The starting design is a nanobody aimed at a CBS domain-containing protein from Halobacteriales. It sits against the target's N-terminal stretch, held mostly by CDR3, with help from CDR1 and CDR2.

Target sequence: MEVITAKEETNLVDIASMMSEENVGCVPIVDGRRPVGIVTDRKIALSLADEADASGRTVGDVMTRDPITIDADASVHDAIERMEDADIRRIPVVEDEELVGIVTLDDVLVMLADEMDDAADVIEEQTPRF

Starting nanobody: QVQLVESGGGLVQAGGSLRLSCAASGFYSSLLYMAWFRRAPGKEREFVAAINRYGGSTYYADSVKGRFTISRDHAKNTVSLQMNSLRPEDTAVYYCAATNLLPPEYSDDKDYYYWGQGTRVTVSA

Backbone model:
């Protein structure tokens, strides 16, 4: 999986720079391949209210620990329920407790739109019109 | 399909030089770190050298420092290892590795998610 990850020891300034360079707003934090946290550009920005000098801080100081995850074989419906219940728009995907990807609300919406389009095609082909 | 492909291995006499190359293809973006590891017969794989995406930071194992130089062409997504003053102890299969983990423990092979098949270097006495 080509998702960019970081360790909790990663310097806060370094991950912010990488987010800017790669145009990503959310990074899973891993120990080996196991997700242990998640950090967003919003969370980093808000952390400056507590400490304006980020130079000595790590991702571990600001990350959300023990993130909600979803299994790789979970349904789209399960992903939506987890996102809704936890009020999140991005959820790490795991297989055997190892990170294999990340799914976003945008991804889920695209998948639902594709399913609706497929269903409409079946209905139109089977329903005569006058 | 993502892949790393090494080239440039071969047979060289002690004191000689050799240049290894690794081409990365099929990746969505440039990899944050690329590295070389090696495995001598009967030994565990060991770190040789690593370099960040734009070539600003390089790292070397103590055993090769001053003799080997890692370099990277970001535009071609390739990494090279110039090996000078080669010794019989440098005989090994050399592996190209890459990761999007920021920051890696650059000497820890568990932090590198992508691996090539390896290229053999033999240094004769």
């Amino acid at each position: 999986m080509e998702v960019i990850t970081a360790k909790e020891e990663t310097n806060l300034v370094d991950i912010a720079s990488m987010m800017s360079e790669e145009n990503v707003g959310c990074v899973p934090i891993v120990d080996g391949r196991r997700p242990v946290g998640i950090v967003t550009d919003r969370k980093i920005a808000l952390s400056l209210a507590d400490e304006a000098d980020a130079s000595g801080r790590t991702v571990g100081d600001v990350m959300t620990r023990d993130p909600i995850t979803i299994d790789a074989d979970a349904s789209v419906h399960d992903a939506i329920e987890r996102m809704e219940d936890a009020d999140i728009r991005r959820i790490p995907v795991v297989e055997d407790e190892e990170l294999v990807g990340i799914v976003t609300l945008d991804d889920v919406l695209v998948m639902l739109a594709d399913e609706m389009d497929d269903a409409a095609d079946v209905i139109e082909e089977q329903t005569p019109r006058f | 399909q993502v892949q790393l492909v090494e080239s440039g291995g071969g047979l060289v006499q002690a004191g000689g030089s050799l240049r290894l190359s690794c081409a990365a293809s099929g990746f969505y973006s440039s990899l944050l770190y690329m590295a070389w590891f090696r495995r001598a017969p009967g030994k565990e794989r060991e770190f040789v050298a690593a370099i960040n995406r734009y070539g600003g930071s390089t790292y070397y194992a103590d055993s090769v420092k001053g003799r080997f130089t890692i370099s990277r062409d970001h535009a071609k997504n390739t990494v090279s290892l110039q090996m000078n003053s080669l010794r019989p102890e440098d005989t090994a299969v050399y592996y190209c590795a890459a990761t999007n983990l920021l920051p890696p423990e650059y000497s820890d092979d568990k932090d590198y998610y992508y691996w090539g098949q390896g290229t053999r270097v033999t240094v004769s006495a």

In CDR3, Asn100 and Leu102 form backbone hydrogen bonds with target Thr5, while Asp111 makes a salt bridge to target Lys7. CDR1 meets target Glu2, and Arg53 in CDR2 reaches Glu21 and Glu22 on a target helix. Numbering is sequential along each chain and follows no antibody scheme.

All structures here are predictions, and effects on binding are computed from them, not measured. Each nanobody mutant is compared with the reference, the best design up to that point.

## Tryptophan at 111

What does p.Asp111Trp do in CDR3?

Result: The mutant ranks worse. Asp111 pairs with target Lys7, and with tryptophan in its place no reliable binding pose emerges. A bulky neutral ring probably cannot replace that attraction between opposite charges.

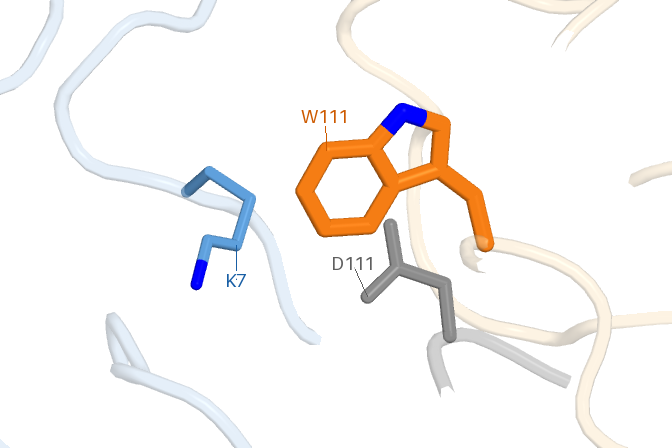
The p.Asp111Trp mutation beside target Lys7, with the old side chain in gray, the new one in orange and the target in blue. Each close-up shows one of several predicted models, with close polar atoms joined by dashes; the text counts only contacts that most of the models share.

## Aspartate at 101

How does p.Leu101Asp fare?

Result: It is predicted to diminish binding. Leu101 lies against target Thr5, Ala6 and Lys7, whereas the mutant cannot be placed with confidence. Despite the nearby lysine, this spot seems to favor nonpolar packing over a negative charge.

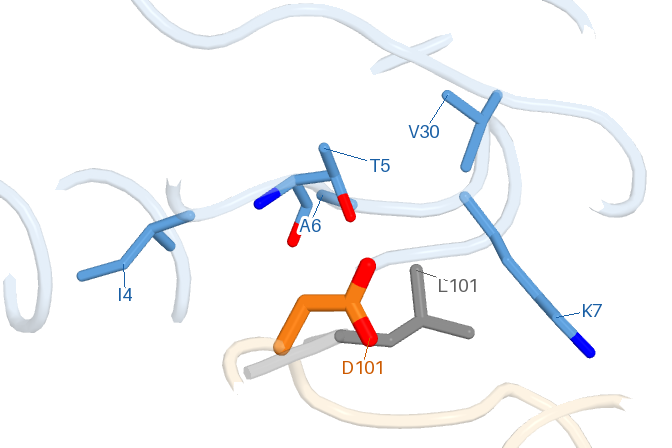
The p.Leu101Asp mutant laid onto the reference pose, near target Thr5, Ala6 and Lys7.

## Tyrosine at 32, histidine at 100

What happens when p.Leu32Tyr joins p.Asn100His?

Result: The pair ranks worse. In the reference, Leu32 only grazes target Ile4 and Glu22, while Asn100 rests on target Ile4 and hydrogen-bonds to the backbone of Glu2 and Thr5. The mutant's pose is uncertain, and either larger ring could be crowding the interface.

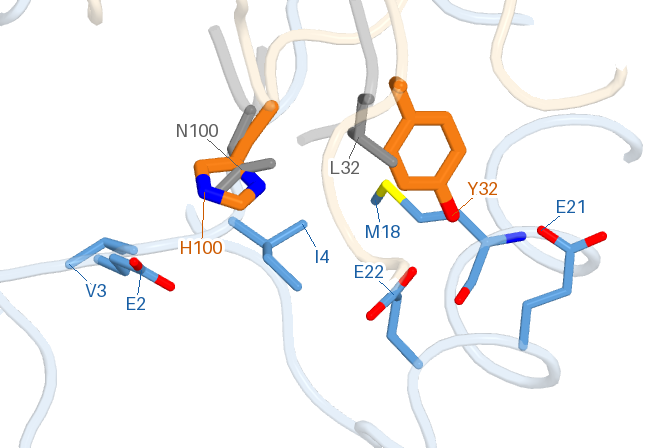
Mutations p.Leu32Tyr and p.Asn100His among target Glu2, Ile4, Met18 and Glu22.

## Aspartate at 100

How does p.Asn100Asp compare with the reference?

Result: This mutant is predicted to bind worse, and its placement is unclear. Aspartate has nearly the shape of asparagine but swaps a hydrogen-bond donor for a negative charge. That plausibly costs the bond to the backbone of target Glu2.

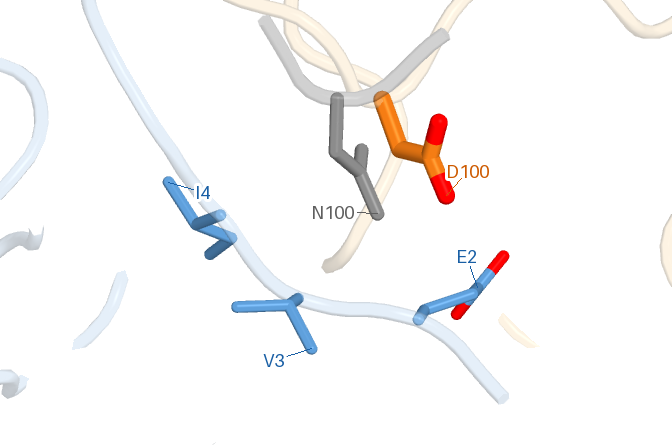
A view of p.Asn100Asp with target Glu2, Val3 and Ile4.

## Serine at 113

What is the effect of p.Tyr113Ser?

Result: It ranks worse. Tyr113 leans on target Arg33 and hydrogen-bonds to the backbone of Gly32. The serine version has no dependable pose, perhaps because its short side chain cannot reach that target loop.

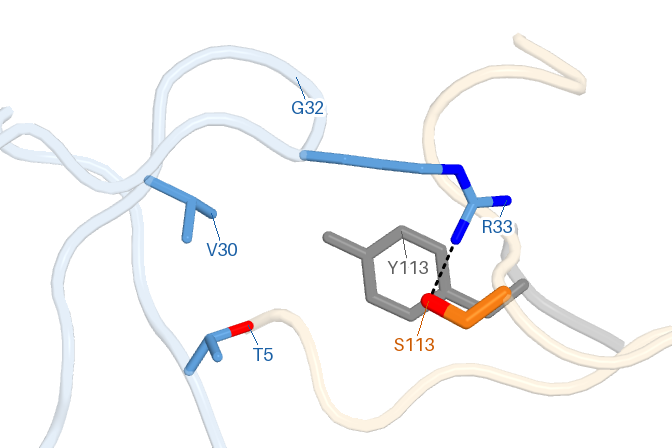
The p.Tyr113Ser site with target Val30, Gly32 and Arg33.

## Histidine at 32, glycine at 103

Where does p.Leu32His land when paired with p.Pro103Gly?

Result: Together they are predicted to diminish binding. Leu32 brushes target Ile4 and Glu22, and Pro103 sits against target Thr10, but the mutant's contacts are unresolved. Histidine adds polarity and glycine can loosen a loop, so either might be responsible.

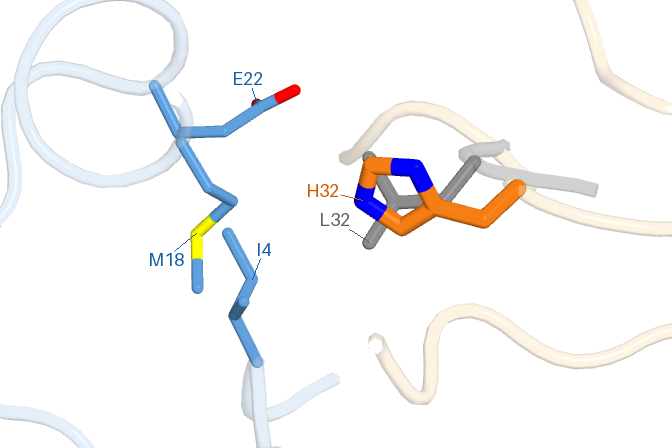
The p.Leu32His mutation near target Ile4, Met18 and Glu22.

## Tyrosine at 29

What does p.Ser29Tyr bring to CDR1?

Result: The design ranks worse. Ser29 makes only glancing contact with target Glu2, yet replacing it leaves the docking uncertain. There may be too little room for an aromatic ring.

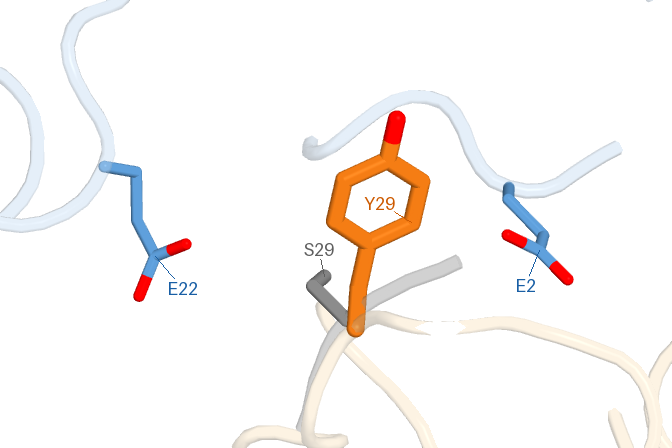
The p.Ser29Tyr mutant overlaid on the reference pose, with target Glu2 and Glu22.

## Threonine at 28, aspartate at 113

How do p.Tyr28Thr and p.Tyr113Asp perform together?

Result: The double mutant is predicted to bind worse, with no convincing pose. Tyr28 uses its backbone to bond with target Glu2, which threonine could also do. Losing the Tyr113 ring beside target Gly32 and Arg33 is a plausible cause, though this pairing cannot separate the mutations.

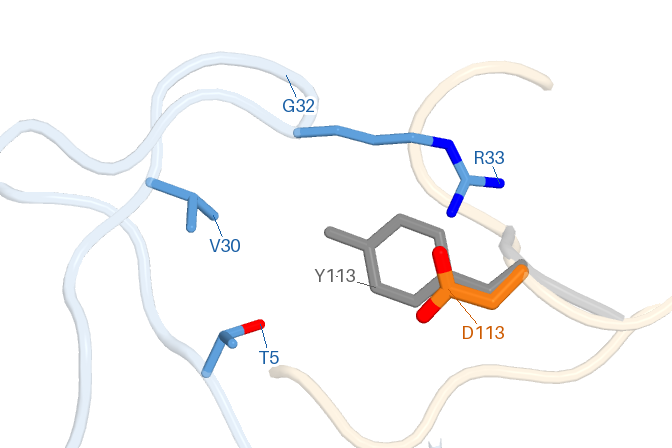
The p.Tyr113Asp mutation laid onto the reference pose, near target Gly32 and Arg33.

## Threonine at 28, tryptophan at 114

How do p.Tyr28Thr and p.Tyr114Trp perform together?

Result: This pair ranks better and becomes the reference. Thr28 keeps the backbone hydrogen bond to target Glu2 and adds side-chain bonding and packing there. Trp114 packs against target Met1 and Glu2, giving up the tyrosine's bond to the Met1 backbone. The nanobody's Tyr113 also loses its bond to target Gly32. A closer fit around the target's N-terminus may outweigh those losses, but neither mutation can take sole credit here.

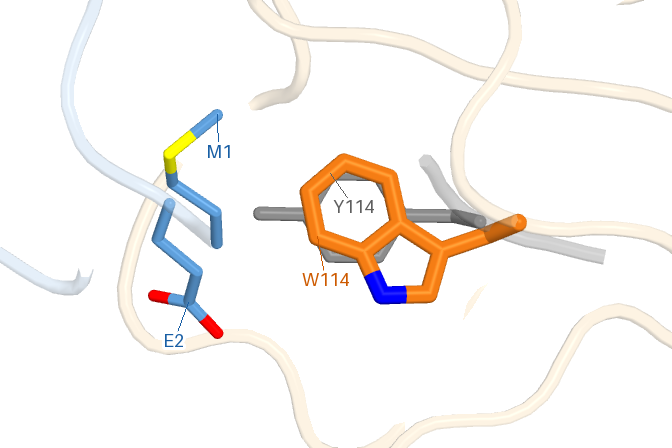
A view of p.Tyr114Trp with target Met1 and Glu2.

## Glutamine at 113

What does p.Tyr113Gln do to the new reference?

Result: It is predicted to diminish binding sharply. Tyr113 now lies against target Met1 and Arg33, and the glutamine mutant finds no trustworthy pose. Glutamine can still form hydrogen bonds, which suggests that the ring's broad surface is what matters.

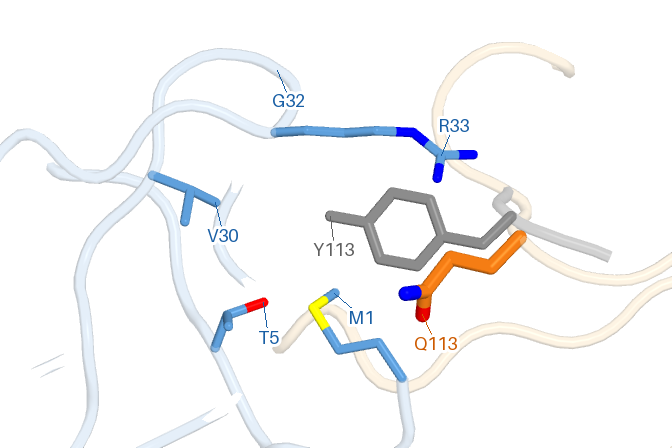
The p.Tyr113Gln site with target Met1, Gly32 and Arg33.

## Serine at 100, aspartate at 113

What comes of combining p.Asn100Ser and p.Tyr113Asp?

Result: The combination ranks far worse and cannot be docked reliably. Serine may be too short to copy the bond from Asn100 to the target Glu2 backbone, and aspartate lacks the ring that covers target Met1 and Arg33. Their separate costs are unknown.

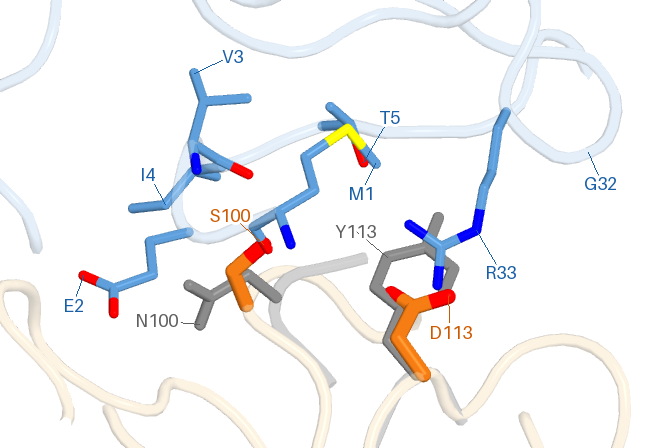
Mutations p.Asn100Ser and p.Tyr113Asp overlaid on the reference pose, with target Met1, Glu2, Thr5 and Arg33.

## Arginine at 55

How does p.Gly55Arg fare in CDR2?

Result: The mutant is predicted to bind far worse. Gly55 has no consistent target contact to lose, and the mutant's pose is doubtful, so contacts do not explain the drop. One possibility is crowding or repulsion near the nanobody's own Arg53.

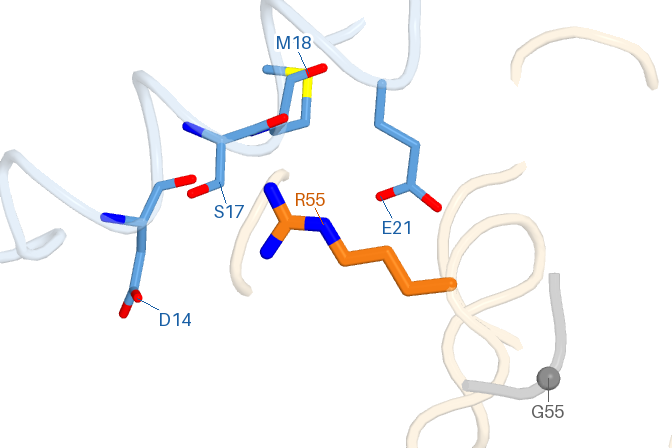
The p.Gly55Arg mutant laid onto the reference pose, near target Asp14, Ser17, Met18 and Glu21.

## Tyrosine at 28

What happens when p.Thr28Tyr restores the starting residue?

Result: The reversal ranks far worse. Thr28 hydrogen-bonds to and nestles against target Glu2, while the tyrosine version has no clear placement. Since Trp114 stays put, this isolates a benefit of Thr28 in this background, probably from holding a small hydroxyl-bearing side chain close to the glutamate.

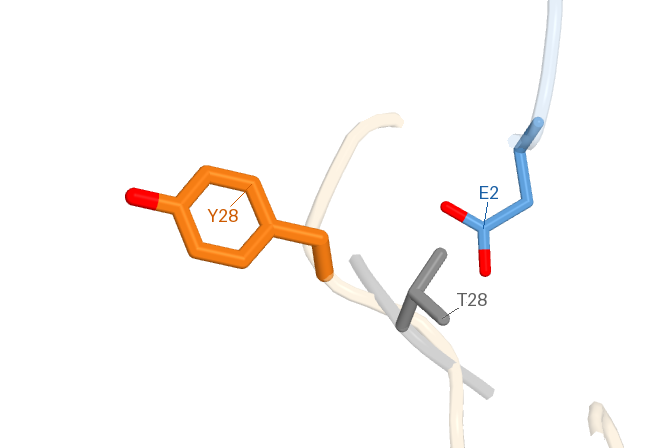
The p.Thr28Tyr mutation beside target Glu2.

## Leucine at 53

What is the effect of p.Arg53Leu?

Result: It is predicted to boost binding and is carried forward. Arg53 packs against target Glu22 and forms a salt bridge with it, whereas Leu53 makes no lasting target contact. The gains appear in CDR1: Ser29 bonds to the target Glu2 backbone, Ser30 bonds to target Glu22, and Leu32 meets target Met18.

Meanwhile, Phe27 and Asn100 lose contacts with target Glu2, as does Pro103 with target Thr10. Removing the long arginine may let the nanobody settle differently, in a fit worth more than the salt bridge.

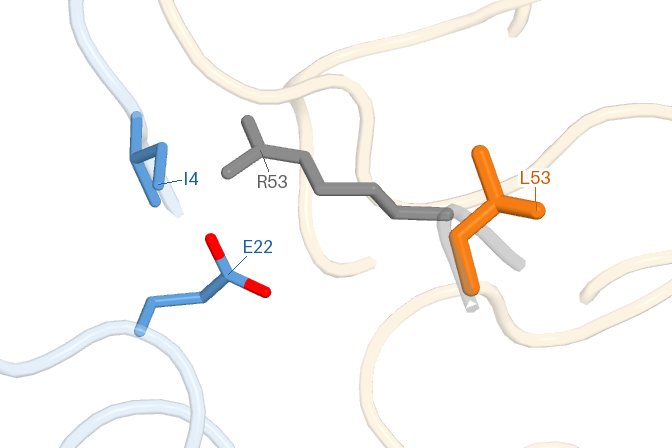
A view of p.Arg53Leu with target Ile4 and Glu22.

## Arginine at 55, beside Leu53

How does p.Gly55Arg fare on this reference?

Result: This time it ranks better, and the mutant becomes the reference. Where glycine has no stable contact, Arg55 hydrogen-bonds to Ser17 on the target helix. The two backgrounds tried differ only at position 53, so that residue decides the outcome, perhaps by changing the space or charge around the new arginine.

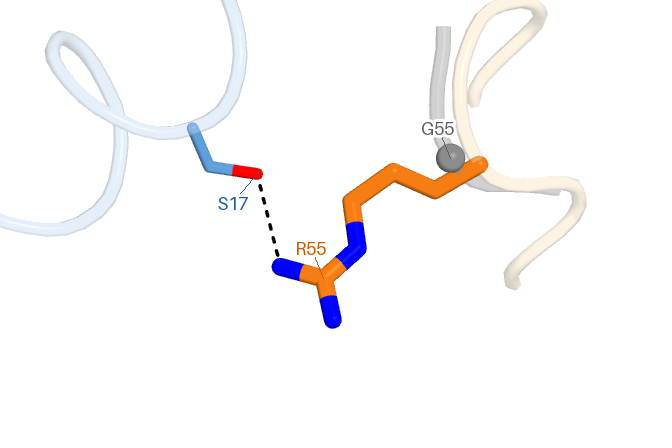
The p.Gly55Arg mutation beside target Ser17.

## Methionine at 32

What does p.Leu32Met do?

Result: Predicted binding is far worse. Leu32 now nestles among target Ile4, Met18 and Glu22, and the methionine mutant yields no credible pose. Both residues are hydrophobic, so leucine's compact, branched shape is the likely difference.

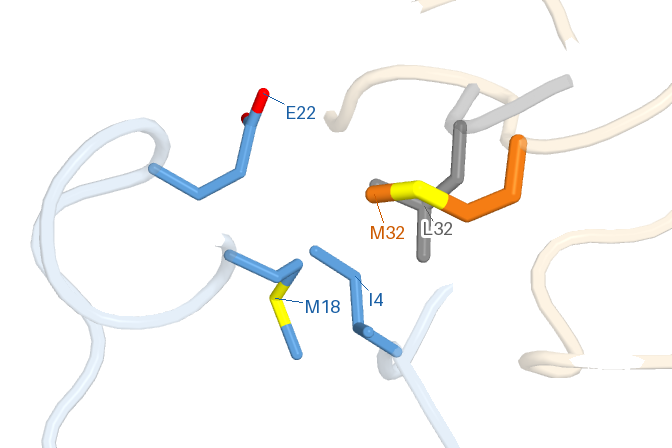
The p.Leu32Met site among target Ile4, Met18 and Glu22.

## The final design and what the target favors

The best design overall carries p.Tyr28Thr, p.Arg53Leu, p.Gly55Arg and p.Tyr114Trp. It ranks far better than the start, and its predicted interface is moderately confident.

Final nanobody: QVQLVESGGGLVQAGGSLRLSCAASGFTSSLLYMAWFRRAPGKEREFVAAINLYRGSTYYADSVKGRFTISRDHAKNTVSLQMNSLRPEDTAVYYCAATNLLPPEYSDDKDYYWWGQGTRVTVSA

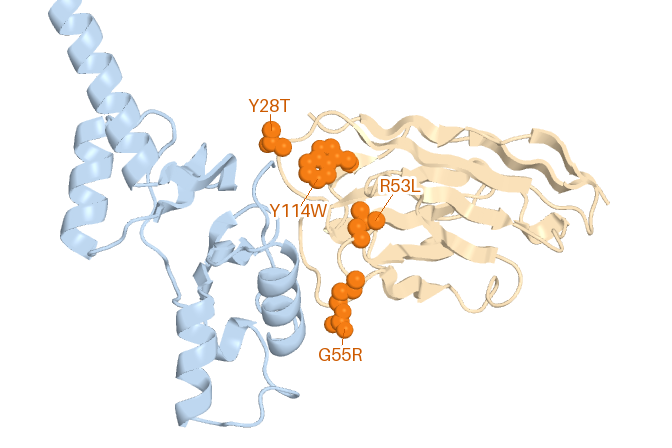
The whole final complex, with the target in pale blue, the nanobody in pale orange and side chains that differ from the start as orange spheres.

The predictions favor a CDR3 that follows the target's N-terminal stretch, with Asn100 and Leu102 bonded to the backbone of target Thr5. Around that anchor, they prefer a neutral amide at 100, a nonpolar side chain at 101, an acid at 111 facing target Lys7, and an aromatic ring at 113 against target Met1 and Arg33. Trp114 also covers Met1, though its own benefit is not established.

In CDR1, they favor a small hydrogen-bonding threonine at 28 and serine at 29 for target Glu2, and a branched leucine at 32 against target Ile4, Met18 and Glu22. The nanobody's Ser30 and Tyr54 also engage the target helix, where Arg55 is favored with leucine at 53.

The models argue against arginines at both 53 and 55, tyrosine at 28 or 29, aspartate at 100 or 101, and giving up Leu32, Asp111 or the ring at 113.